# Interface mutations in a nanobody designed against lactoylglutathione lyase

The target was a bacterial lactoylglutathione lyase.

Target sequence: MRLAFTHIALHVADLDRSIQFYEDYCGLETVHLRDEPQGANVAWLAEPGKGDQFVVVLIDKGAPQPQPDGDFSHLGFALESKQAVDDVAARGGDLLAWPPRQAPYPVGYYCALKDPDGRFVEFSYGQPLGPGAELAESTGD

Starting nanobody, numbered sequentially along the chain: QVQLQESGGGLVQAGGSLRLSCAASGSIPSIISMTWYRQAPGKQREWVATMYDDDDQYYASSVEGRFTLSRDNAKNTVYLQMNSLKPEDTAVYYCNLETLFKEYWGQGTQVTVSS

This is the structural model for those sequences.
């Protein structure tokens, strides 16, 4: 039996704002945009050149539910250095939810922003697990 | 109810020093962190430095090596020692207290660094 982890889909209140957030902070690009006659718009975002590997789907439909208090569910993105994490935190402005922190294995050095709908998006350096684990060793360049 | 009061701002020449204070008063719940932000006119608020409840400290690249956090737990006060100040450090500095239940903001203190 073969499986692949293909996507996560998120309802968003404002598709253009959410596309802009994920392109500006997360380095994703829109690989498909669907305009539905019934009023829902759908955008498919991926890392450049990796649309066949993993996709974030944004759906402009319904009302996004706020995360409950104490729910820290989040997406994660790997960066190439501690300074890159600090730069995201500084650039994030009012969006910064978790200021930078060094955590024990396997988390690494991280911060988080809130996306336009209030979801946490983590940016980390030094996580040895998952896609981008090779970046945890990049200081030996 | 928690109230935060920043103090220690002012006018200083480039290369000078200031020490900001953020004093917390009231019924203070379990503290997670205290963070300094700054905002210059016409710019977004910018993260400056954070001290966590275990005394771990983190600094934005623009201030690392020049700014130092410290704390006096008896006074519920966190300090930001700002050395080697530059005109680009000119901003209103805000402190933020994150607790298990909610966050609190101070009113801000103006720092002006003249060339």
């Amino acid at each position: 039996m073969r499986l692949a982890f293909t996507h996560i889909a998120l309802h968003v209140a404002d598709l253009d704002r959410s596309i802009q957030f994920y392109e500006d902070y997360c380095g994703l690009e829109t690989v498909h945009l669907r305009d539905e006659p019934q009023g829902a718009n759908v955008a498919w975002l991926a890392e450049p050149g990796k649309g066949d590997q993993f996709v974030v789907v944004l759906i402009d439909k319904g009302a996004p539910q706020p995360q409950p208090d104490g729910d820290f569910s989040h997406l994660g993105f790997a960066l190439e250095s501690k300074q890159a994490v600090d730069d995201v935190a500084a650039r994030g402005g009012d969006l910064l939810a978790w200021p930078p922190r060094q955590a024990p294995y396997p988390v690494g050095y991280y911060c988080a922003l809130k996306d336009p709908d209030g979801r946490f998006v983590e940016f980390s350096y030094g996580q040895p697990l998952g896609p981008g684990a090779e970046l945890a060793e990049s200081t030996g360049d | 109810q928690v109230q935060l009061q920043e103090s220690g701002g002012g006018l200083v020449q480039a290369g000078g020093s200031l020490r900001l204070s953020c004093a917390a008063s009231g019924s203070i719940p379990s503290i997670i962190s205290m963070t300094w932000y700054r905002q210059a006119p016409g710019k977004q608020r910018e993260w400056v430095a954070t001290m966590y409840d275990d005394d771990d400290q983190y600094y934005a690249s623009s201030v690392e090596g020049r700014f130092t956090l410290s704390r006096d737990n008896a006074k519920n006060t966190v300090y930001l020692q700002m050395n080697s100040l530059k005109p680009e450090d000119t901003a209103v500095y805000y402190c933020n207290l994150e607790t298990l239940f909610k966050e609190y903001w101070g009113q801000g203190t103006q720092v002006t660094v003249s060339s």

All structures and binding outcomes described here were computed by a model, and none was measured.

## The CDR1 loop and the CDR2 face

Trial 1 introduced P29T in CDR1 and D55G in CDR2 of the starting nanobody, which served as the first baseline. Neither original residue made a lasting contact with the target. When these mutations were introduced, the predicted result was looser binding, and the baseline was retained.

The variant could not be placed on the target with confidence, so contacts did not explain the loss. Removing a proline and adding a glycine can each make a loop more flexible, which may have unsettled the binding surface, but the two effects were not separated.

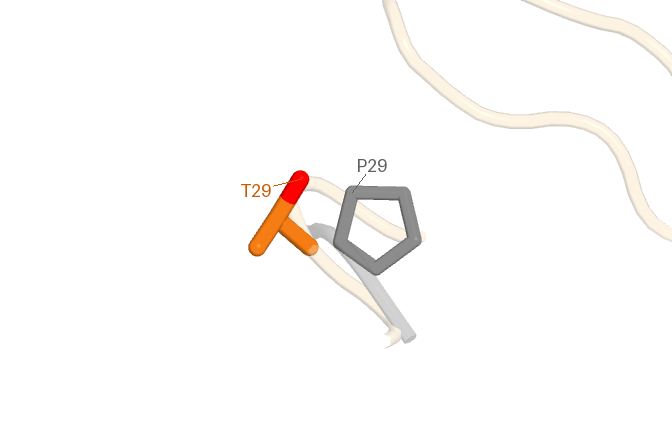
P29T is shown with the variant laid onto the baseline pose and no target residue near enough to draw; in close-ups, the old side chain is gray, the new one orange and target residues blue. The close-ups each come from a single predicted structure, whose polar contacts are dashed; a bond that most other predictions lack is treated as absent in the text.

Trial 2 made the CDR2 mutation Y58A. The tyrosine had packed against target P100, R101, Q102 and Y109 and formed a hydrogen bond to the backbone of Q102. According to the model, Y58A probably lowered affinity for the target, and it was not kept.

No reliable bound arrangement emerged. Alanine has neither a ring to spread across this patch nor a hydroxyl to reach the backbone, so the loss of both was a plausible cause.

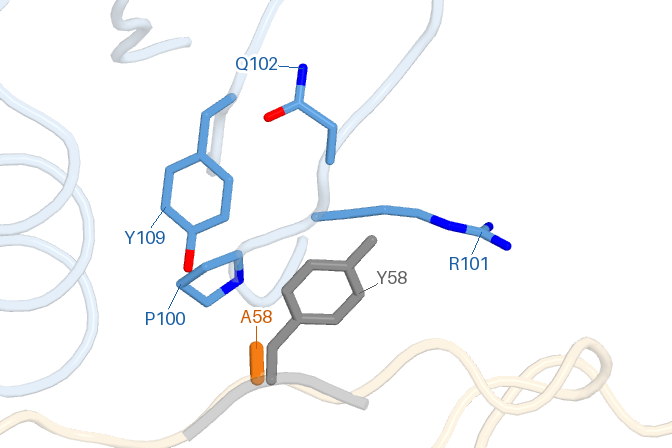
Y58A is shown with target P100, R101, Q102 and Y109.

Trial 3 combined Y52Q and Y58L in CDR2. Binder Y52 had hydrogen-bonded to the backbone of target P99 and rested against target R101, while binder Y58 covered target P100 to Q102 and Y109. For this pair, the prediction was reduced binding, and the baseline stood.

The position of the variant on the target was uncertain. Glutamine can still form hydrogen bonds and leucine is still hydrophobic, but neither combines a flat ring with a polar tip as tyrosine does. Either substitution, or both, could have been responsible.

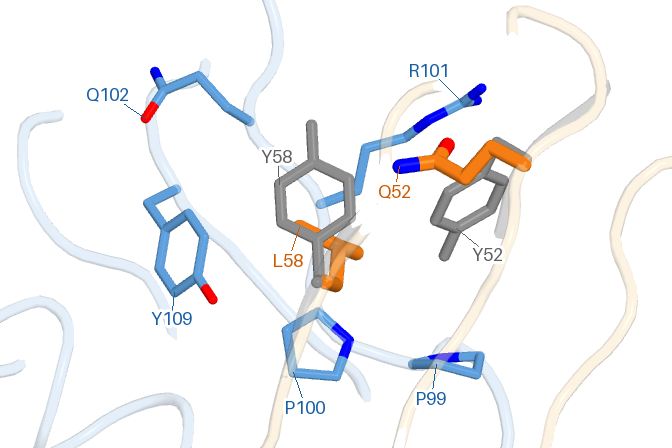
Y52Q and Y58L are overlaid on the baseline pose beside target P99, P100, R101, Q102 and Y109.

Trial 4 paired T50F with Y58Q, again in CDR2. Binder T50 had packed against target P99, and binder Y58 held its patch around target Q102. Against the target, this form was predicted to perform worse than the baseline and was set aside.

The model gave no dependable complex. Phenylalanine may have been too large for the space beside target P99, but losing binder Y58 could have sufficed. Variants with alanine, leucine or glutamine at position 58 had all fared worse, although only alanine was tested alone.

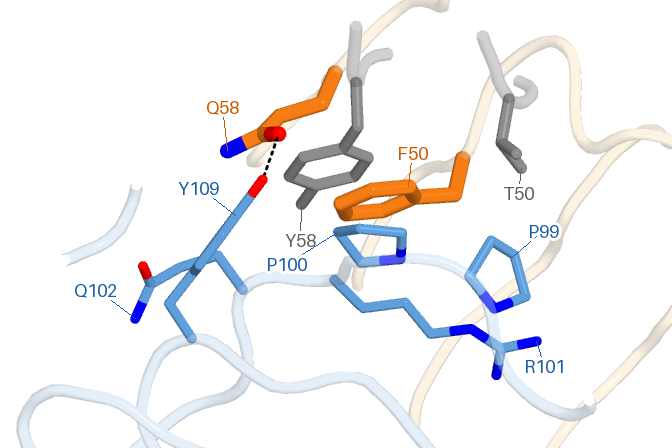
T50F and Y58Q are shown with target P99, P100, R101, Q102 and Y109.

## CDR3 and further CDR2 positions

Trial 5 made F101G in CDR3, where the binder's phenylalanine had no persistent contact with the target. In the prediction, F101G likely favored complex formation, and the variant became the baseline.

The glycine did not engage the target either, but binder Y52 gained a hydrogen bond to the backbone of target P100 alongside that to P99. The benefit therefore appeared indirect. Removing a bulky side chain may have let CDR3 relax and the nanobody seat a little differently.

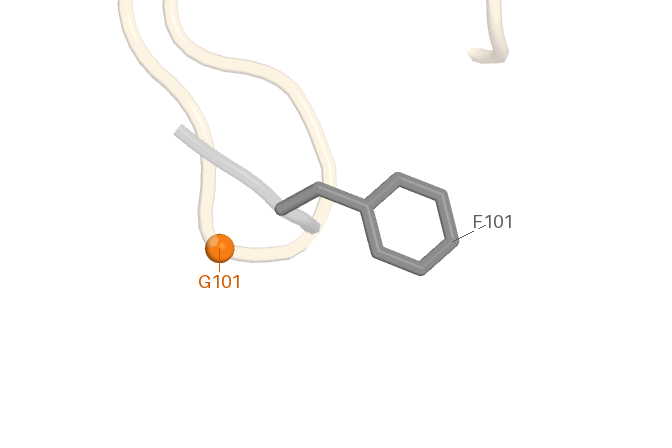
F101G is shown, with no target residue close enough to be drawn.

Trial 6 introduced Y52F and D54V in CDR2. Binder Y52 had bonded to the backbone of target P99 and P100 and packed against R101. Binder D54, salt-bridged to that arginine in the starting design, only grazed it in this baseline. With both mutations in place, the model predicted far looser binding, and neither was carried forward.

No convincing pose was found. Phenylalanine keeps the ring but lacks the hydroxyl, which suggested that the backbone hydrogen bonds mattered. However, valine also removed a negative charge near target R101, so the loss could not be assigned to Y52F alone.

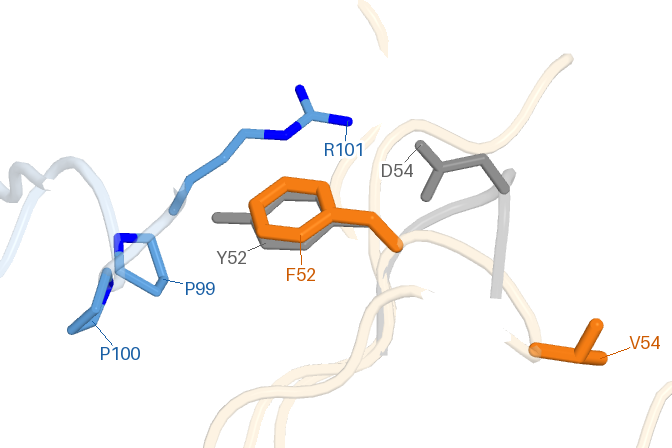
Y52F and D54V are overlaid on the baseline pose beside target P99, P100 and R101.

Trial 7 tested D53F, replacing a CDR2 aspartate that had formed a salt bridge with target R101. Per the model, the mutation probably lowered affinity by a large margin, and it was discarded.

The bound geometry was left unresolved. A small acid suits a loop facing an arginine, whereas phenylalanine removed the charge and added considerable hydrophobic bulk. Crowding or a distorted loop may have contributed as much as the missing salt bridge.

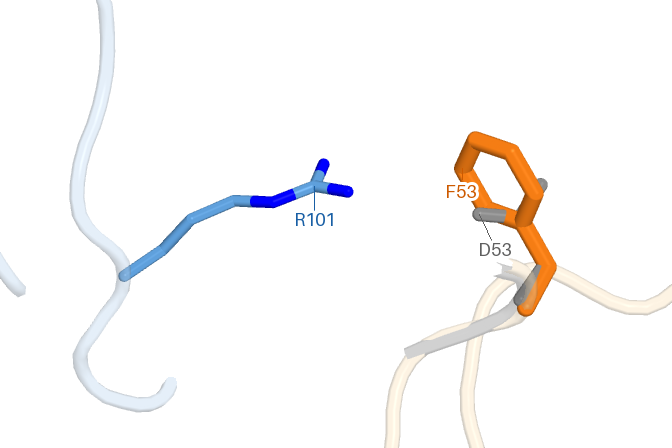
D53F is overlaid on the baseline pose beside target R101.

Trial 8 made Y59M at a CDR2 position that only brushed target D86. The predicted call was essentially no effect on binding, and the baseline kept its tyrosine.

Methionine made the same marginal contact. Unlike its neighbor Y58, binder Y59 seemed to contribute little through its ring or hydroxyl, consistent with a place at the rim of the interface.

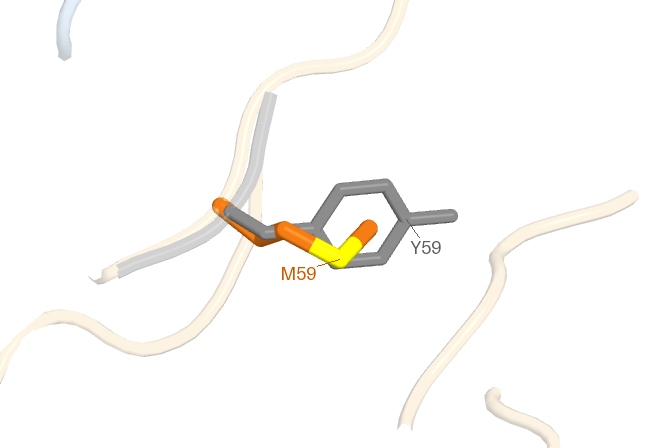
Y59M is shown, with no target residue within drawing distance.

Trial 9 introduced Y52N alone, at the CDR2 tyrosine that bonded to the backbone of target P99 and P100 and leaned on R101. The Y52N form was predicted to perform far worse than the baseline and was not adopted.

The model could not settle on a complex. Asparagine is polar but much shorter than tyrosine, so it probably could neither reach the same backbone atoms nor offer the arginine a broad face. This single mutation showed that position 52 mattered to the prediction in its own right.

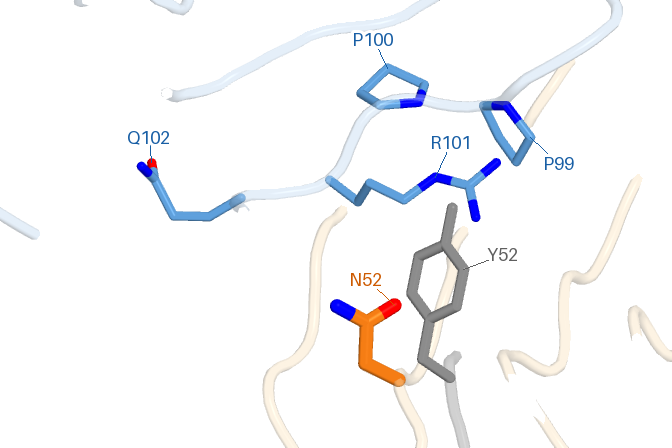
Y52N is shown with target P99, P100, R101 and Q102.

## The end of CDR1 and the start of CDR2

Trial 10 made S33Y in CDR1, where the serine had no stable contact with the target. As modelled, S33Y likely favored complex formation, and it joined F101G in the baseline.

The new tyrosine hydrogen-bonded to the backbone of target A97 and packed against target P99. It apparently spanned a gap that serine could not, and aromatic rings generally pack well on proline. Meanwhile, binder W47 lost its contact with target P99, and binder D53 lost its salt bridge with target R101. That bridge was thus dispensable in this setting, suggesting that the D53F penalty had involved more than a lost ion pair.

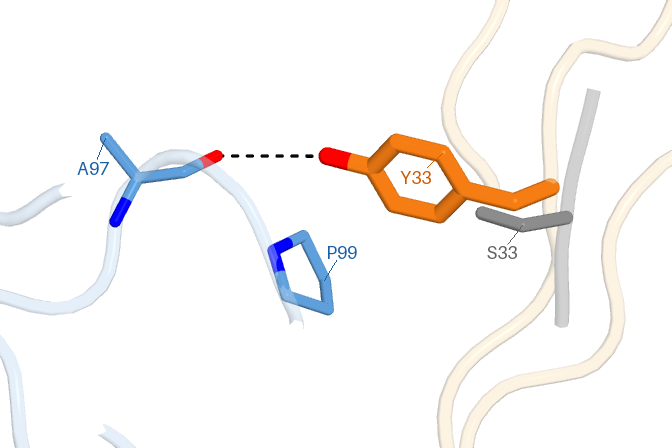
S33Y is shown with target A97 and P99.

Trial 11 tested T50V at the CDR2 threonine that lay against target P99. When valine was introduced, predicted binding held about steady, and the baseline retained threonine.

Valine packed against the same proline. The two side chains are similar in size and branching, so the position appeared to rely on compact shape more than on the threonine hydroxyl.

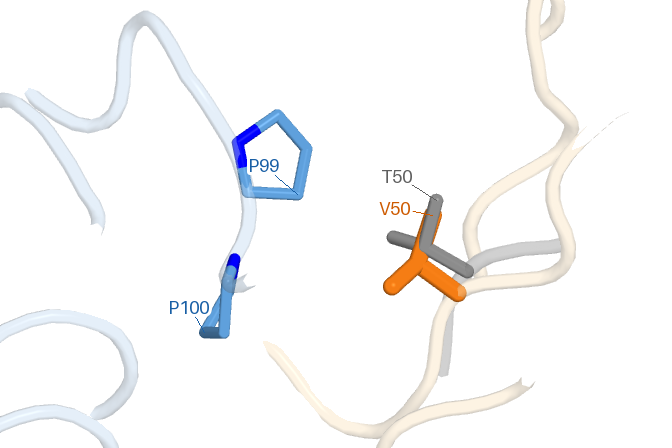
T50V is shown with target P99 and P100.

## The periphery of the interface

Trial 12 combined E98K and L100S in the binder's CDR3. Neither original residue was in regular contact with the target. According to the model, the pair probably boosted affinity, and both mutations entered the baseline.

Binder K98 and S100 also made no lasting contacts, so the interface offered no explanation. The charge reversal or the loss of a hydrophobic side chain might have altered the conformation of CDR3, but neither mutation was tested separately.

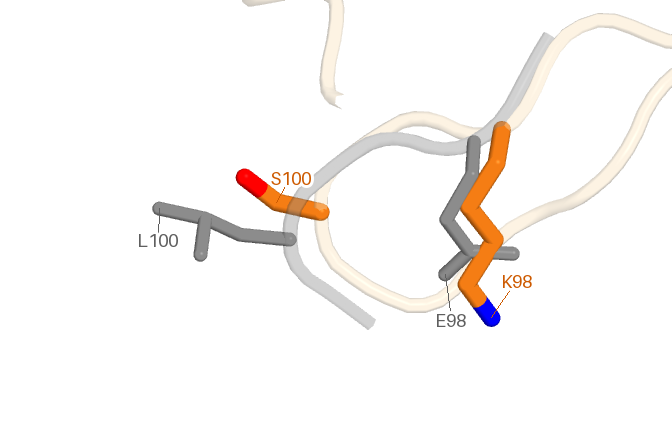
E98K and L100S are shown, with no target residue near enough to appear.

Trial 13 introduced Q57T in CDR2 and K102G in CDR3, again at binder positions without a consistent target partner. The prediction for this pair was enhanced binding, and both were carried forward.

Neither new residue engaged the target, but binder D56 gained a salt bridge with target R101. Threonine at 57 may have oriented the adjacent aspartate, or glycine at 102 may have changed how the nanobody sat. The trial did not distinguish these possibilities.

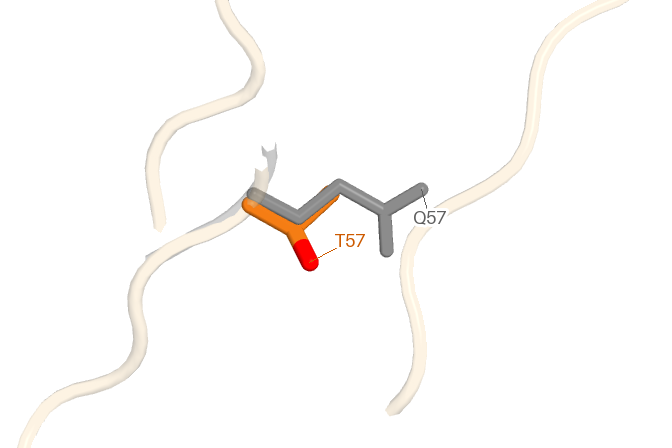
Q57T is shown, with no target residue close enough to be drawn.

Trial 14 made P29T in CDR1 and T57P in CDR2, neither of which replaced a residue in sustained contact with the target. Against the target, this form was computed to perform worse than the baseline and was dropped.

The new residues also stayed out of steady contact, while the salt bridge to target R101 moved from binder D56 to D55. Proline may have reshaped CDR2 into a less favorable arrangement. However, P29T had also been present in the poorer variant of trial 1, so the loss of binder P29 remained a credible cause.

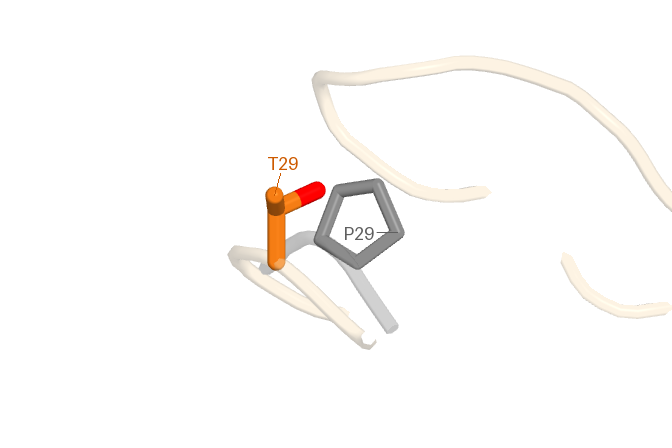
P29T is shown, with no target residue within drawing distance.

## The tyrosines facing the target loop

Trial 15 tested Y52W in CDR2. The tyrosine had continued to bond to the backbone of target P99 and P100 and to pack against R101. In the model, Y52W likely disfavored complex formation, and the baseline was unchanged.

Tryptophan packed against target P99 and R101, but the backbone hydrogen bonds disappeared, as did the salt bridge from binder D56 to target R101. A larger ring apparently could not make up for a well-placed hydroxyl. This reading also fitted the poorer variants carrying glutamine, phenylalanine or asparagine here.

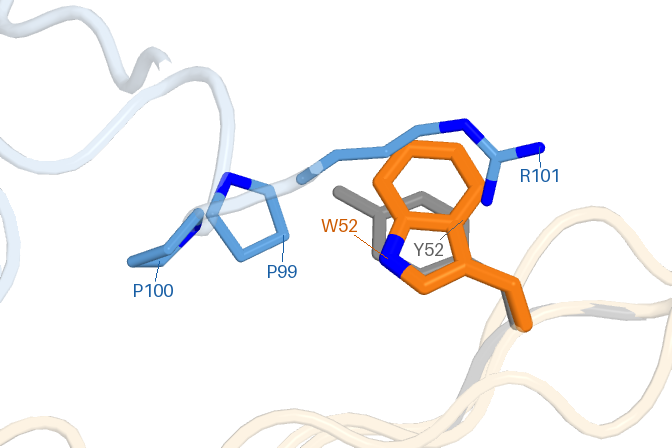
Y52W is shown with target P99, P100 and R101.

Trial 16 combined Y33M in CDR1 with Y58M in CDR2. Binder Y33 had bonded to the backbone of target A97 and packed against P99. Binder Y58 had covered target P100, R101, Q102 and Y109 and bonded to the Q102 backbone. With the methionines introduced, predicted binding was far looser, and the variant was rejected.

Binder M33 lay against target W98 and P99, and binder M58 against target P100, R101 and Y109, but neither kept its backbone hydrogen bond. Elsewhere, binder I32, R45 and W47 gained packing against target W98, D94 and P99, respectively, while binder Y37, E46 and W47 lost packing against target L96, A90 and D86. The nanobody seemed to have shifted, suggesting that flexible hydrophobic chains could not position it as the tyrosines had. The share of each mutation was unknown.

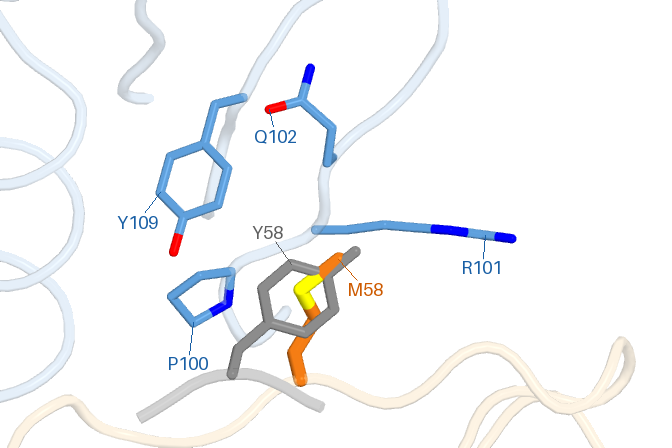
Y58M is shown with target P100, R101, Q102 and Y109.

## The interface as a whole

The best design was the baseline established in trial 13, carrying S33Y, Q57T, E98K, L100S, F101G and K102G. It was predicted to bind far better than the starting nanobody, and its interface was modelled with confidence.

Final sequence: QVQLQESGGGLVQAGGSLRLSCAASGSIPSIIYMTWYRQAPGKQREWVATMYDDDDTYYASSVEGRFTLSRDNAKNTVYLQMNSLKPEDTAVYYCNLKTSGGEYWGQGTQVTVSS

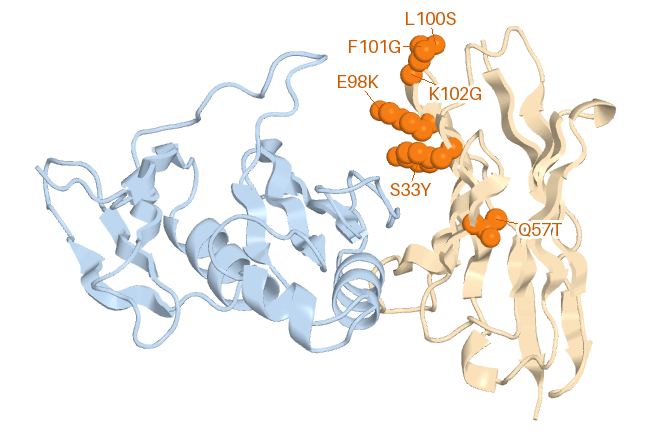
The whole final complex is shown with the target in pale blue, the binder in pale orange and the side chains that differ from the start as orange spheres.

The predictions favored tyrosines at binder positions 33, 52 and 58, each combining packing with hydrogen bonding to the backbone of the target loop from A97 to Q102. A compact threonine or valine suited position 50, against target P99. Acidic CDR2 residues complemented target R101, with D54 and D56 forming the final salt bridges, although the partner varied among designs.

The binder's framework supplied the rest of the modelled interface. Y37 met target L96, R45 formed a salt bridge with target D94, E46 lay against target A90, and W47 covered target D86, A89, A90, L96 and P100. These positions were never mutated, so their preferences remained untested. Away from the contacts, the predictions favored glycine at binder position 101, along with the pairs E98K with L100S and Q57T with K102G, probably through indirect effects.

The changes to avoid, according to the predictions, were replacing the contacting tyrosines, even with other aromatic or hydrophobic residues, and putting hydrophobic side chains in place of the acids near target R101. Phenylalanine at binder position 50, glycine at 55, proline at 57 and threonine at 29 also warranted caution, although each appeared only alongside another mutation.